# Shaping a minibinder for an AlpA family regulator

A tryptophan flanked by arginines marks this site on the target, an AlpA family phage regulatory protein from Hyphomicrobiales. The starting design is a helical minibinder of 90 residues.

Target sequence: MENAVSEAVPTETVSFCSIAETCEITSLSRPTIWRLVRDGTFPRPVALTDRRNAFVRSEVNAWLRERIESRSAPVDA

Starting binder: QEEEDEEEDRREFERILRDLSPEERRELRAEYLEVADLVKGLARQEGGEELLNAVLNDYEDEVGPDNEPFQRFRRLMRRRFRRIRRRAQQ

Backbone model:
């Protein structure tokens, strides 16, 4: 059953999430975030300076959407 | 040799964990163990040094740059990273 409205993702200002904000958004712990990044299953952070890194908000949101959609995957018949 | 270096690093890591305050032990000990486990995988991938630095900078922001146990931990993790990376490239 298709019930999702297919919409183009709005193009807005690129913004970043700190690791703390990313933990809040995802409900994951810091070590879990870093483990997922190591394994290539969470988006890599961007280096803003030599000492600061941040995640791209749209990428974190896309990761969350994929997780939600995977929950709805049909049960194989 | 390799076994002696690894044993030395293990003893230093145990000392670092022992030197944590009670509050740090409750909040950071598990995270330090997770970082130590991450190092092996990070050393074997492209961009792994940058990721290790990001992880370490995140924790430094939390504990402050004058936290001696953390600074020893950071030096230890970078030393382990370089040793593992060097061997993976041979």

All structures and binding effects described here are computed, not measured.

The binder's second helix lies against target Pro31, Trp34, Arg35 and Arg38. Its third helix also meets the tryptophan and reaches target Arg30 and the loops bearing Arg44 and Arg51. Each round makes swaps in the parent, the best binder design so far.

## Round 1

The binder takes glutamate in place of Leu38, tyrosine in place of Leu42 and glutamine in place of Asn57. Both leucines touch target Arg38, Leu38 also meets target Trp34 and Arg35, and Asn57 rests against target Arg51.

The variant is a far poorer predicted binder, with no reliable placement on the target. Burying a charge beside the tryptophan is a plausible cause, though no swap is tested alone.

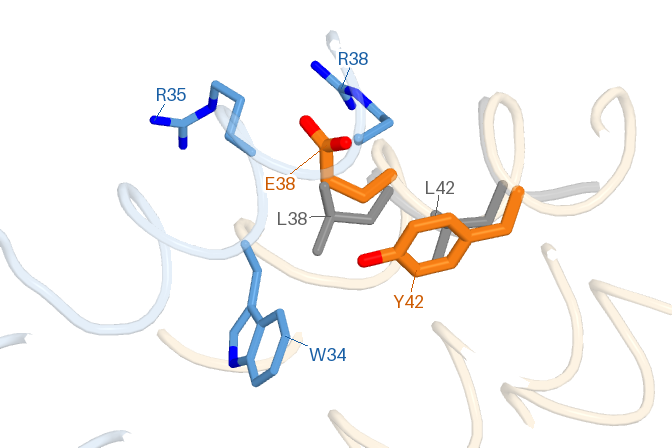
Glutamate and tyrosine in place of Leu38 and Leu42, overlaid on the parent's pose, with old side chains gray, new ones orange and target Trp34, Arg35 and Arg38 blue. In every panel, a dashed line is a polar contact in that particular model; only those that persist from model to model count as bonds in the text.

## Round 2

This round puts arginine in place of Glu34, isoleucine in place of Gln45 and lysine in place of Tyr59. Glu34 touches target Pro31 and pairs with Arg35, Gln45 hydrogen-bonds to the target's Arg38 backbone, and Tyr59 grazes target Arg30 and Pro31.

A much poorer predicted binder results, and its position is uncertain. Two new positive side chains probably suit this arginine-rich surface badly, and isoleucine cannot supply glutamine's hydrogen bond.

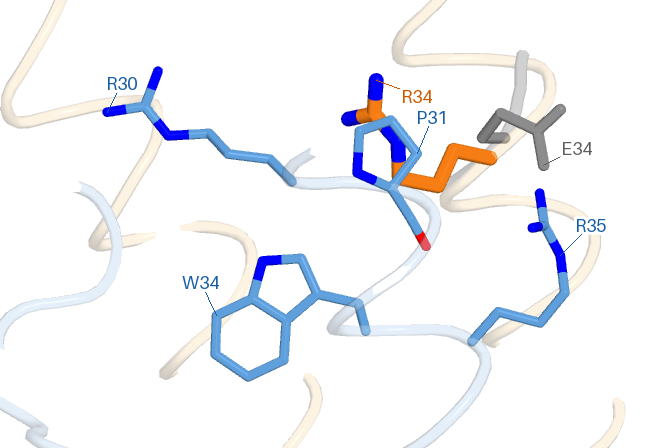
Arginine in place of Glu34, overlaid on the parent's pose beside target Arg30, Pro31, Trp34 and Arg35.

## Round 3

Glutamine goes in place of both Asn57, which touches target Arg51, and Glu62, which forms a salt bridge with target Arg30.

The variant is about as good a predicted binder as the parent, which stays. Each glutamine lies against the same arginine as its predecessor, while binder Leu51 loses touch with target Arg44. The Glu62 salt bridge appears dispensable here.

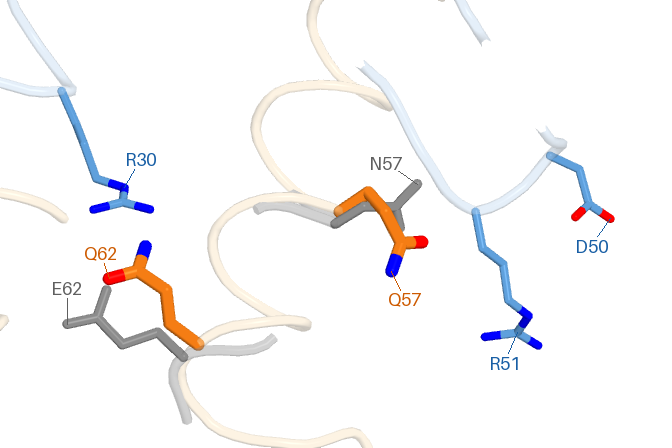
Glutamines in place of Asn57 and Glu62, with target Arg30, Asp50 and Arg51.

## Round 4

The swaps are leucine in place of Glu31, which rests on target Pro31, and asparagine in place of Tyr59, which brushes target Arg30 and Pro31.

This is a poorer predicted binder, without a dependable docked structure. Losing an acid near a basic surface may matter, as may losing an aromatic ring that could brace the binder's helices.

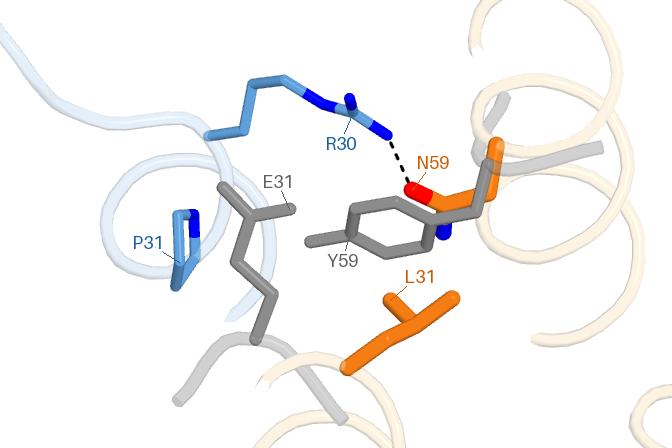
Asparagine in place of Tyr59 and leucine in place of Glu31, with target Arg30 and Pro31.

## Round 5

The first helix receives leucine in place of Phe13, and the fourth arginine in place of Gln71. Neither old residue has a lasting contact with the target.

The pair makes a better predicted binder, which becomes the parent. Both new residues stay off the interface, but binder Asn57 gains hydrogen bonds to target Asn53 and the Asp50 backbone. A subtle shift in the helical bundle may be responsible.

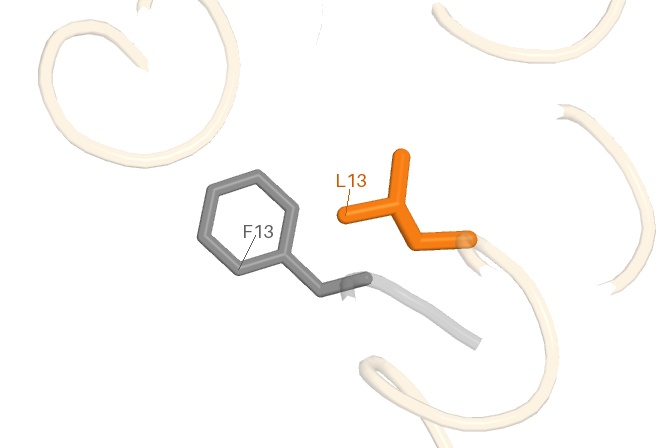
Leucine in place of Phe13, with no target residue close enough to show.

## Round 6

Next come glutamine in place of Leu42 and alanine in place of Gln45. Leu42 lies along target Arg38, while Gln45 hydrogen-bonds to that arginine's backbone and to target Arg44.

The design is a far poorer predicted binder and finds no convincing position. Alanine has no side-chain amide for those bonds, and glutamine probably covers the arginine's hydrocarbon stem less well than leucine.

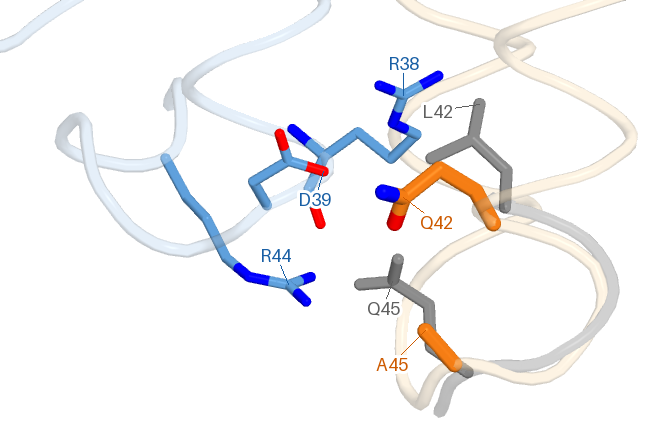
Alanine in place of Gln45 and glutamine in place of Leu42, overlaid on the parent's pose beside target Arg38, Asp39 and Arg44.

## Round 7

Three positions without steady target contacts change: arginine in place of Glu7, arginine in place of Lys40 and methionine in place of Asn67.

Together they give a much poorer predicted binder, whose placement is unresolved. Direct contacts do not explain this, though a more positive net charge or a disturbed binder loop might.

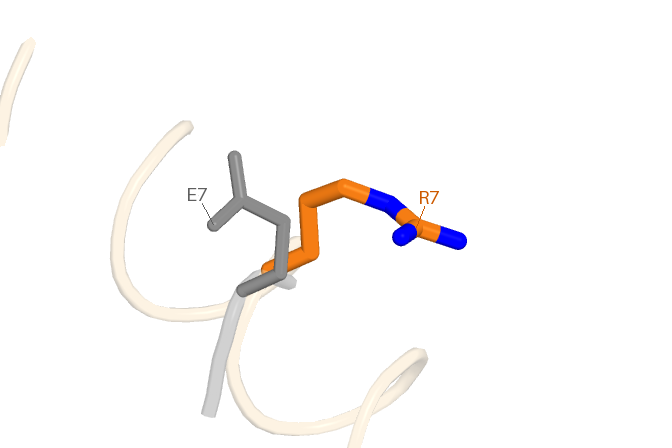
Arginine in place of Glu7, with no target residue nearby.

## Round 8

The third helix takes methionine in place of Val55, tryptophan in place of Glu60 and tyrosine in place of Glu62. Val55 touches target Trp34, and the glutamates form salt bridges with target Arg51 and Arg30, respectively.

As a predicted binder this is far poorer, and no trustworthy complex emerges. Removing two acids while adding bulk probably weakens charge pairing and crowds the interface.

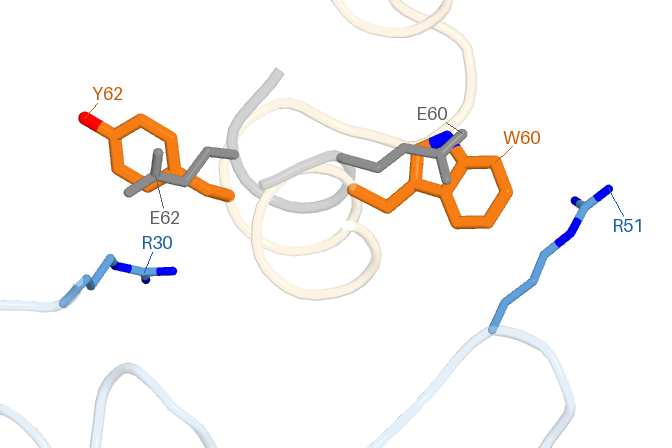
Tyrosine in place of Glu62 and tryptophan in place of Glu60, with target Arg30 and Arg51.

## Round 9

This variant has isoleucine in place of Leu17, glutamate in place of Asp61 and proline in place of Glu68. None of the old residues consistently touches the target.

It is a better predicted binder, and all three swaps carry forward. The new residues make no steady target contacts to explain the gain. Proline, near the start of the fourth helix, may help set the backbone's shape.

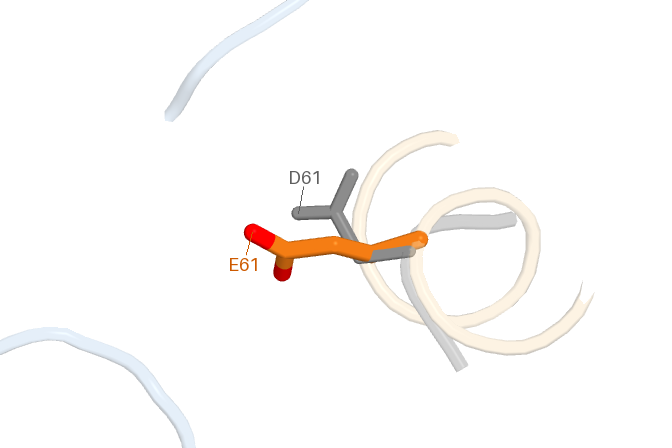
Glutamate in place of Asp61, with no target residue within drawing distance.

## Round 10

The swaps are arginine in place of Glu46, tyrosine in place of Ala54 and aspartate in place of Tyr59. The Glu46 backbone hydrogen-bonds to target Arg44, Ala54 sits against target Trp34 and Asn53, and Tyr59 leans on target Arg30.

The outcome is a far poorer predicted binder with no settled orientation. Tyrosine may not fit the alanine's space, although the new positive charge or the lost ring could also contribute.

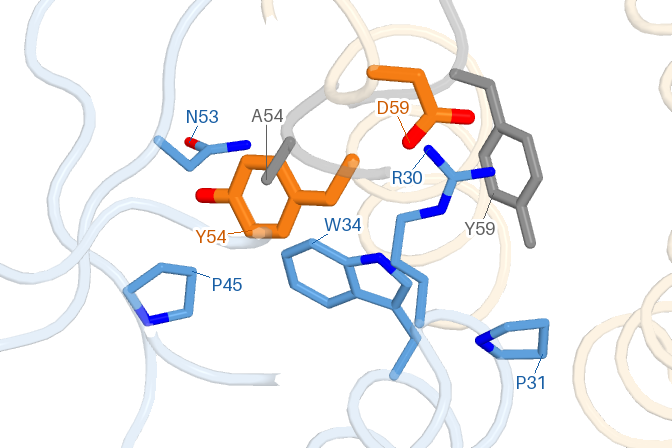
Tyrosine in place of Ala54 and aspartate in place of Tyr59, with target Arg30, Pro31, Trp34, Pro45 and Asn53.

## Round 11

Tyrosine in place of Ala54 now accompanies glutamate in place of Asn57. The alanine touches target Trp34 and Asn53, while the asparagine meets target Arg51 and hydrogen-bonds to target Asn53 and the Asp50 backbone.

This too is a much poorer predicted binder that cannot be placed reliably. Crowding is again plausible, and glutamate cannot donate hydrogen bonds as asparagine does.

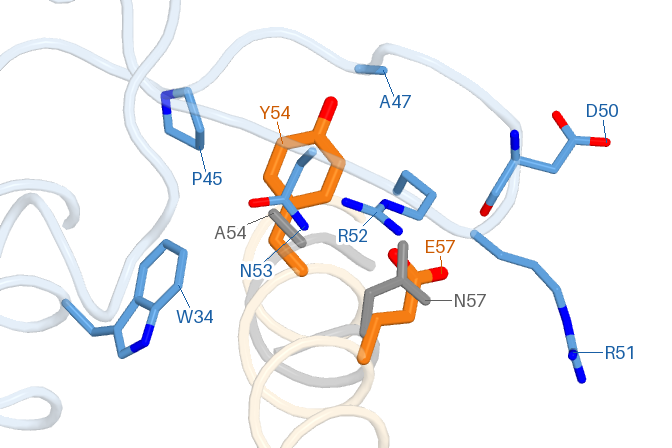
Tyrosine in place of Ala54 and glutamate in place of Asn57, with target residues including Trp34, Asp50, Arg51 and Asn53.

## Round 12

The second helix receives aspartate in place of Glu34, which touches target Pro31, and tryptophan in place of Leu42, which touches target Arg38.

A far poorer predicted binder follows. Yet the aspartate forms a salt bridge with target Arg35, and the new tryptophan reaches target Trp34 as well as Arg38. These contacts do not explain the loss, but the large ring may fit only with strain.

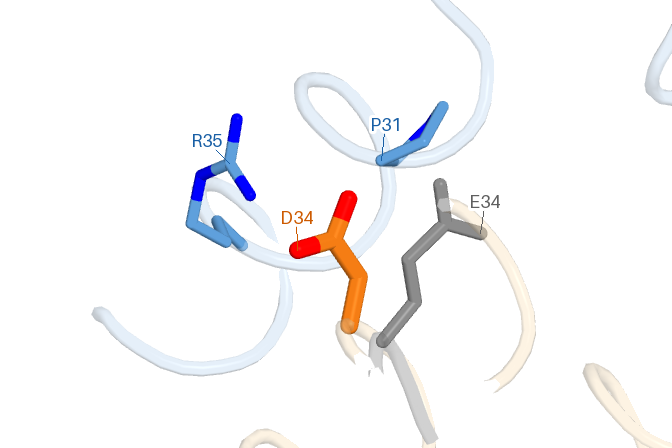
Aspartate in place of Glu34, with target Pro31 and Arg35.

## Round 13

The binder takes arginine in place of Glu27, which has no steady target contact, and histidine in place of Asn53, which only skims the target's own Asn53.

The result is a better predicted binder and the new parent. Binder Arg27 stays off the interface, whereas His53 rests against target Asp50 and hydrogen-bonds to its side chain and backbone. The polar ring's longer reach is the likelier explanation, though the swaps are not separated.

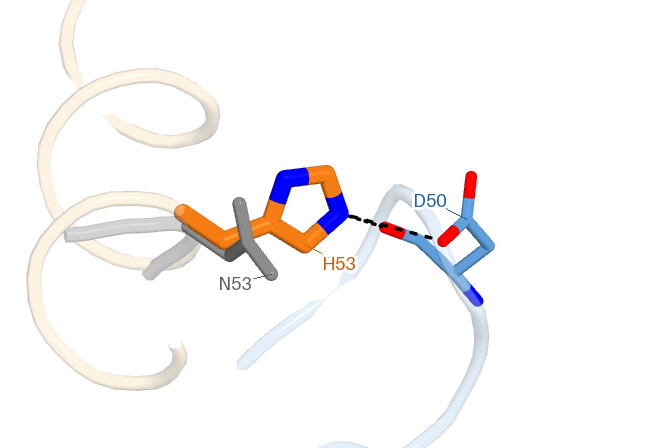
Histidine in place of binder Asn53, with target Asp50.

## Round 14

This round puts methionine in place of Gln45, phenylalanine in place of Ala54 and isoleucine in place of Val55. Gln45 hydrogen-bonds to target Arg38 and Arg44. The other two touch target Trp34, with Ala54 also meeting target Asn53.

The combination is a much poorer predicted binder. Phenylalanine adds contacts with target Pro45 and Ala47, and isoleucine stays on Trp34, but methionine merely lies against Arg38. Binder Asp37 loses its salt bridge to target Arg38, and binder Glu46 and Leu51 let go of target Arg44. Extra bulk seems to shift the binder at the expense of polar contacts.

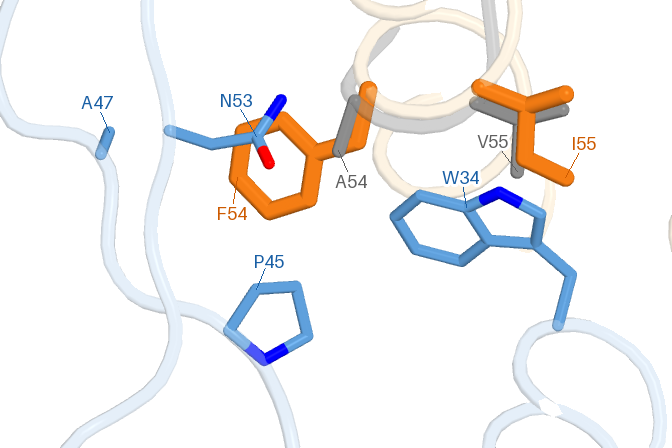
Phenylalanine in place of Ala54 and isoleucine in place of Val55, with target Trp34, Pro45, Ala47 and Asn53.

## Round 15

Tyrosine goes in place of Asp37, the salt-bridge partner of target Arg38, and aspartate in place of Leu38, which spans target Trp34, Arg35 and Arg38.

Against the parent, this is a far poorer predicted binder. Tyrosine finds no steady partner, while the new aspartate takes over the salt bridge but leaves target Trp34 and Arg35. A relocated charge pair apparently cannot replace leucine's nonpolar cover.

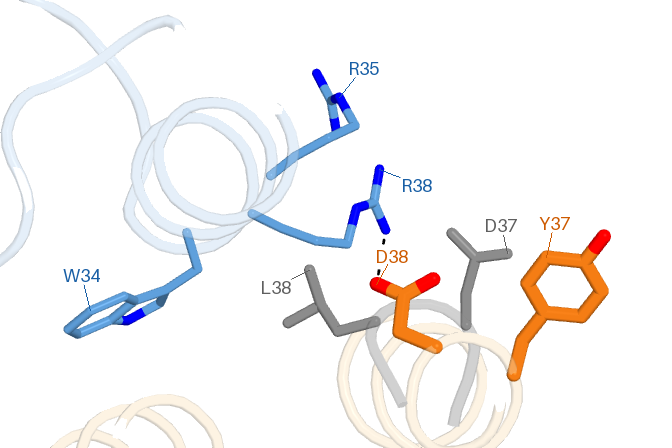
Aspartate in place of Leu38 and tyrosine in place of Asp37, with target Trp34, Arg35 and Arg38.

## Round 16

The swaps are asparagine in place of His53, alanine in place of Val55 and valine in place of Pro68. His53 bonds to target Asp50, Val55 touches target Trp34, and Pro68 lies off the interface.

They yield a much poorer predicted binder. Asparagine makes no lasting target contact, alanine still reaches the tryptophan, and binder Gln45 loses its bond to target Arg44. This fits a useful role for histidine, though thinner packing or the missing proline could share the blame.

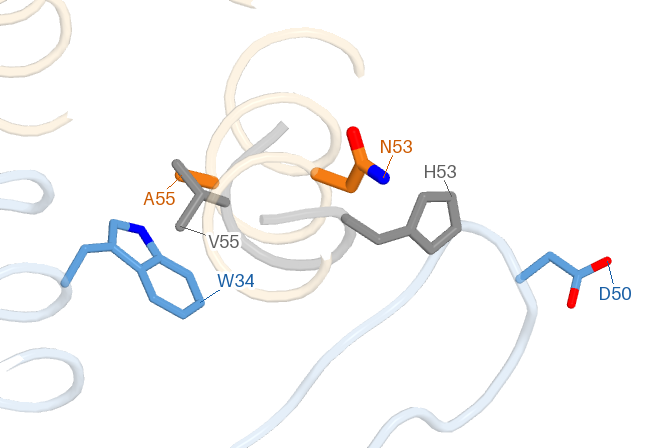
Asparagine in place of His53 and alanine in place of Val55, with target Trp34 and Asp50.

## Round 17

Here the binder has alanine in place of Glu34, which rests on target Pro31, and isoleucine in place of Leu42, which lies against target Arg38.

The variant is a poorer predicted binder. Both positions keep their partners, while binder Leu51 trades target Pro45 for Trp34 and the binder's Gly47 backbone bonds to target Arg44. Altered branching or the lost negative charge may account for the decline.

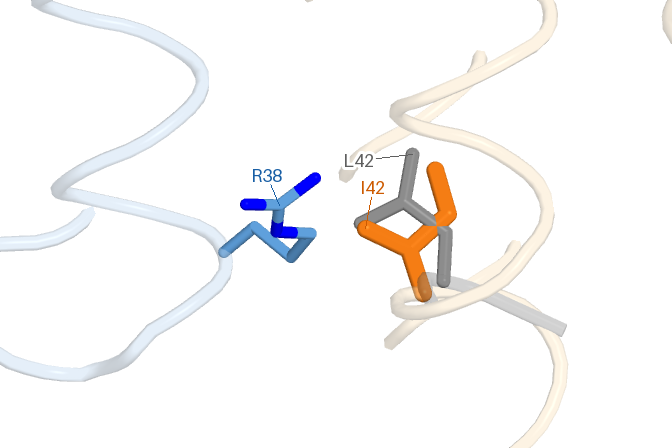
Isoleucine in place of Leu42, with target Arg38.

## Round 18

Methionine in place of Leu38 comes with leucine in place of Tyr59. Leu38 contacts target Trp34, Arg35 and Arg38, and Tyr59 contacts target Arg30.

This makes a far poorer predicted binder. Methionine keeps only the tryptophan contact, and the new leucine has no steady target partner. Binder Glu34 and Glu61 gain salt bridges, but Asp37 loses its own and His53 loses a bond to target Asp50. Nonpolar character alone seems insufficient, with shape probably mattering at one or both positions.

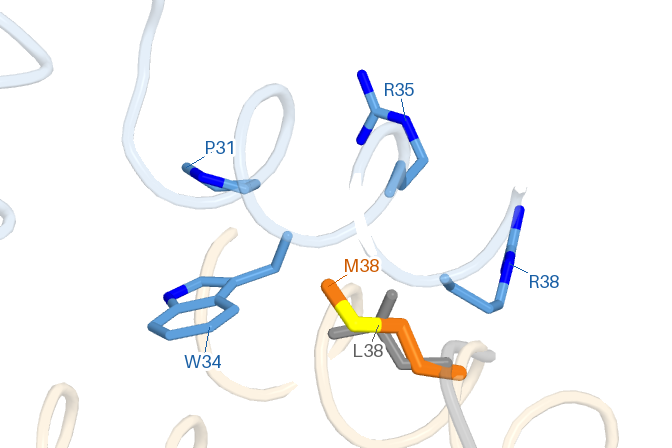
Methionine in place of Leu38, with target Pro31, Trp34, Arg35 and Arg38.

## The resulting design

The best design comes from round 13 and is a far better predicted binder than the start. It carries Leu13, Ile17, Arg27, His53, Glu61, Pro68 and Arg71, of which only His53 steadily touches the target.

Final binder: QEEEDEEEDRRELERIIRDLSPEERRRLRAEYLEVADLVKGLARQEGGEELLHAVLNDYEEEVGPDNPPFRRFRRLMRRRFRRIRRRAQQ

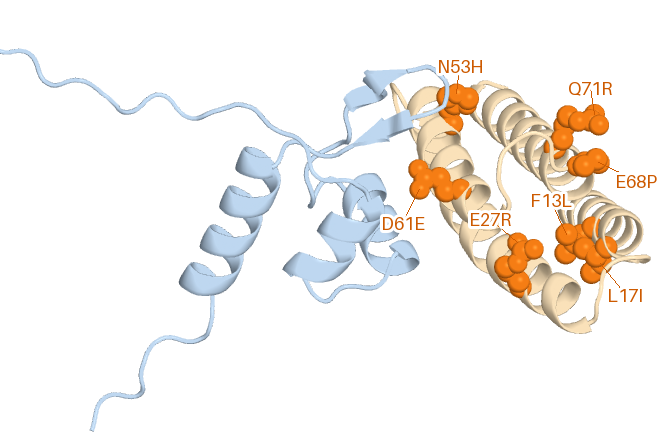
The final complex, with the target pale blue, the binder pale orange and side chains that differ from the start as orange spheres.

## What this target wants

The predictions favor a closely fitted nonpolar patch around target Trp34 and Arg38, made of binder Leu38, Leu42, Ala54 and Val55, with Leu51 covering target Val37, Arg44 and Pro45. Binder Tyr59 lends an aromatic ring to target Arg30.

Around that patch, they favor acids facing arginines: binder Asp37, Asp58 and Glu60 pair with target Arg38, Arg30 and Arg51, respectively. Asp58, never swapped, also hydrogen-bonds to target Trp34. Polar side chains complete the rim, with binder Gln45 bonding to target Arg38 and Arg44, His53 to target Asp50, and Asn57 to target Asp50 and Asn53.

Because swaps come in groups, single-position preferences remain inferences. The predictions leave room for changes away from the interface, but disfavor variants with an acid at binder position 38, an aromatic ring at 54, or a replacement for Leu42, Gln45 or Tyr59. They also suggest avoiding more positive charge facing the site, where binder Arg74 already sits close to target Arg51.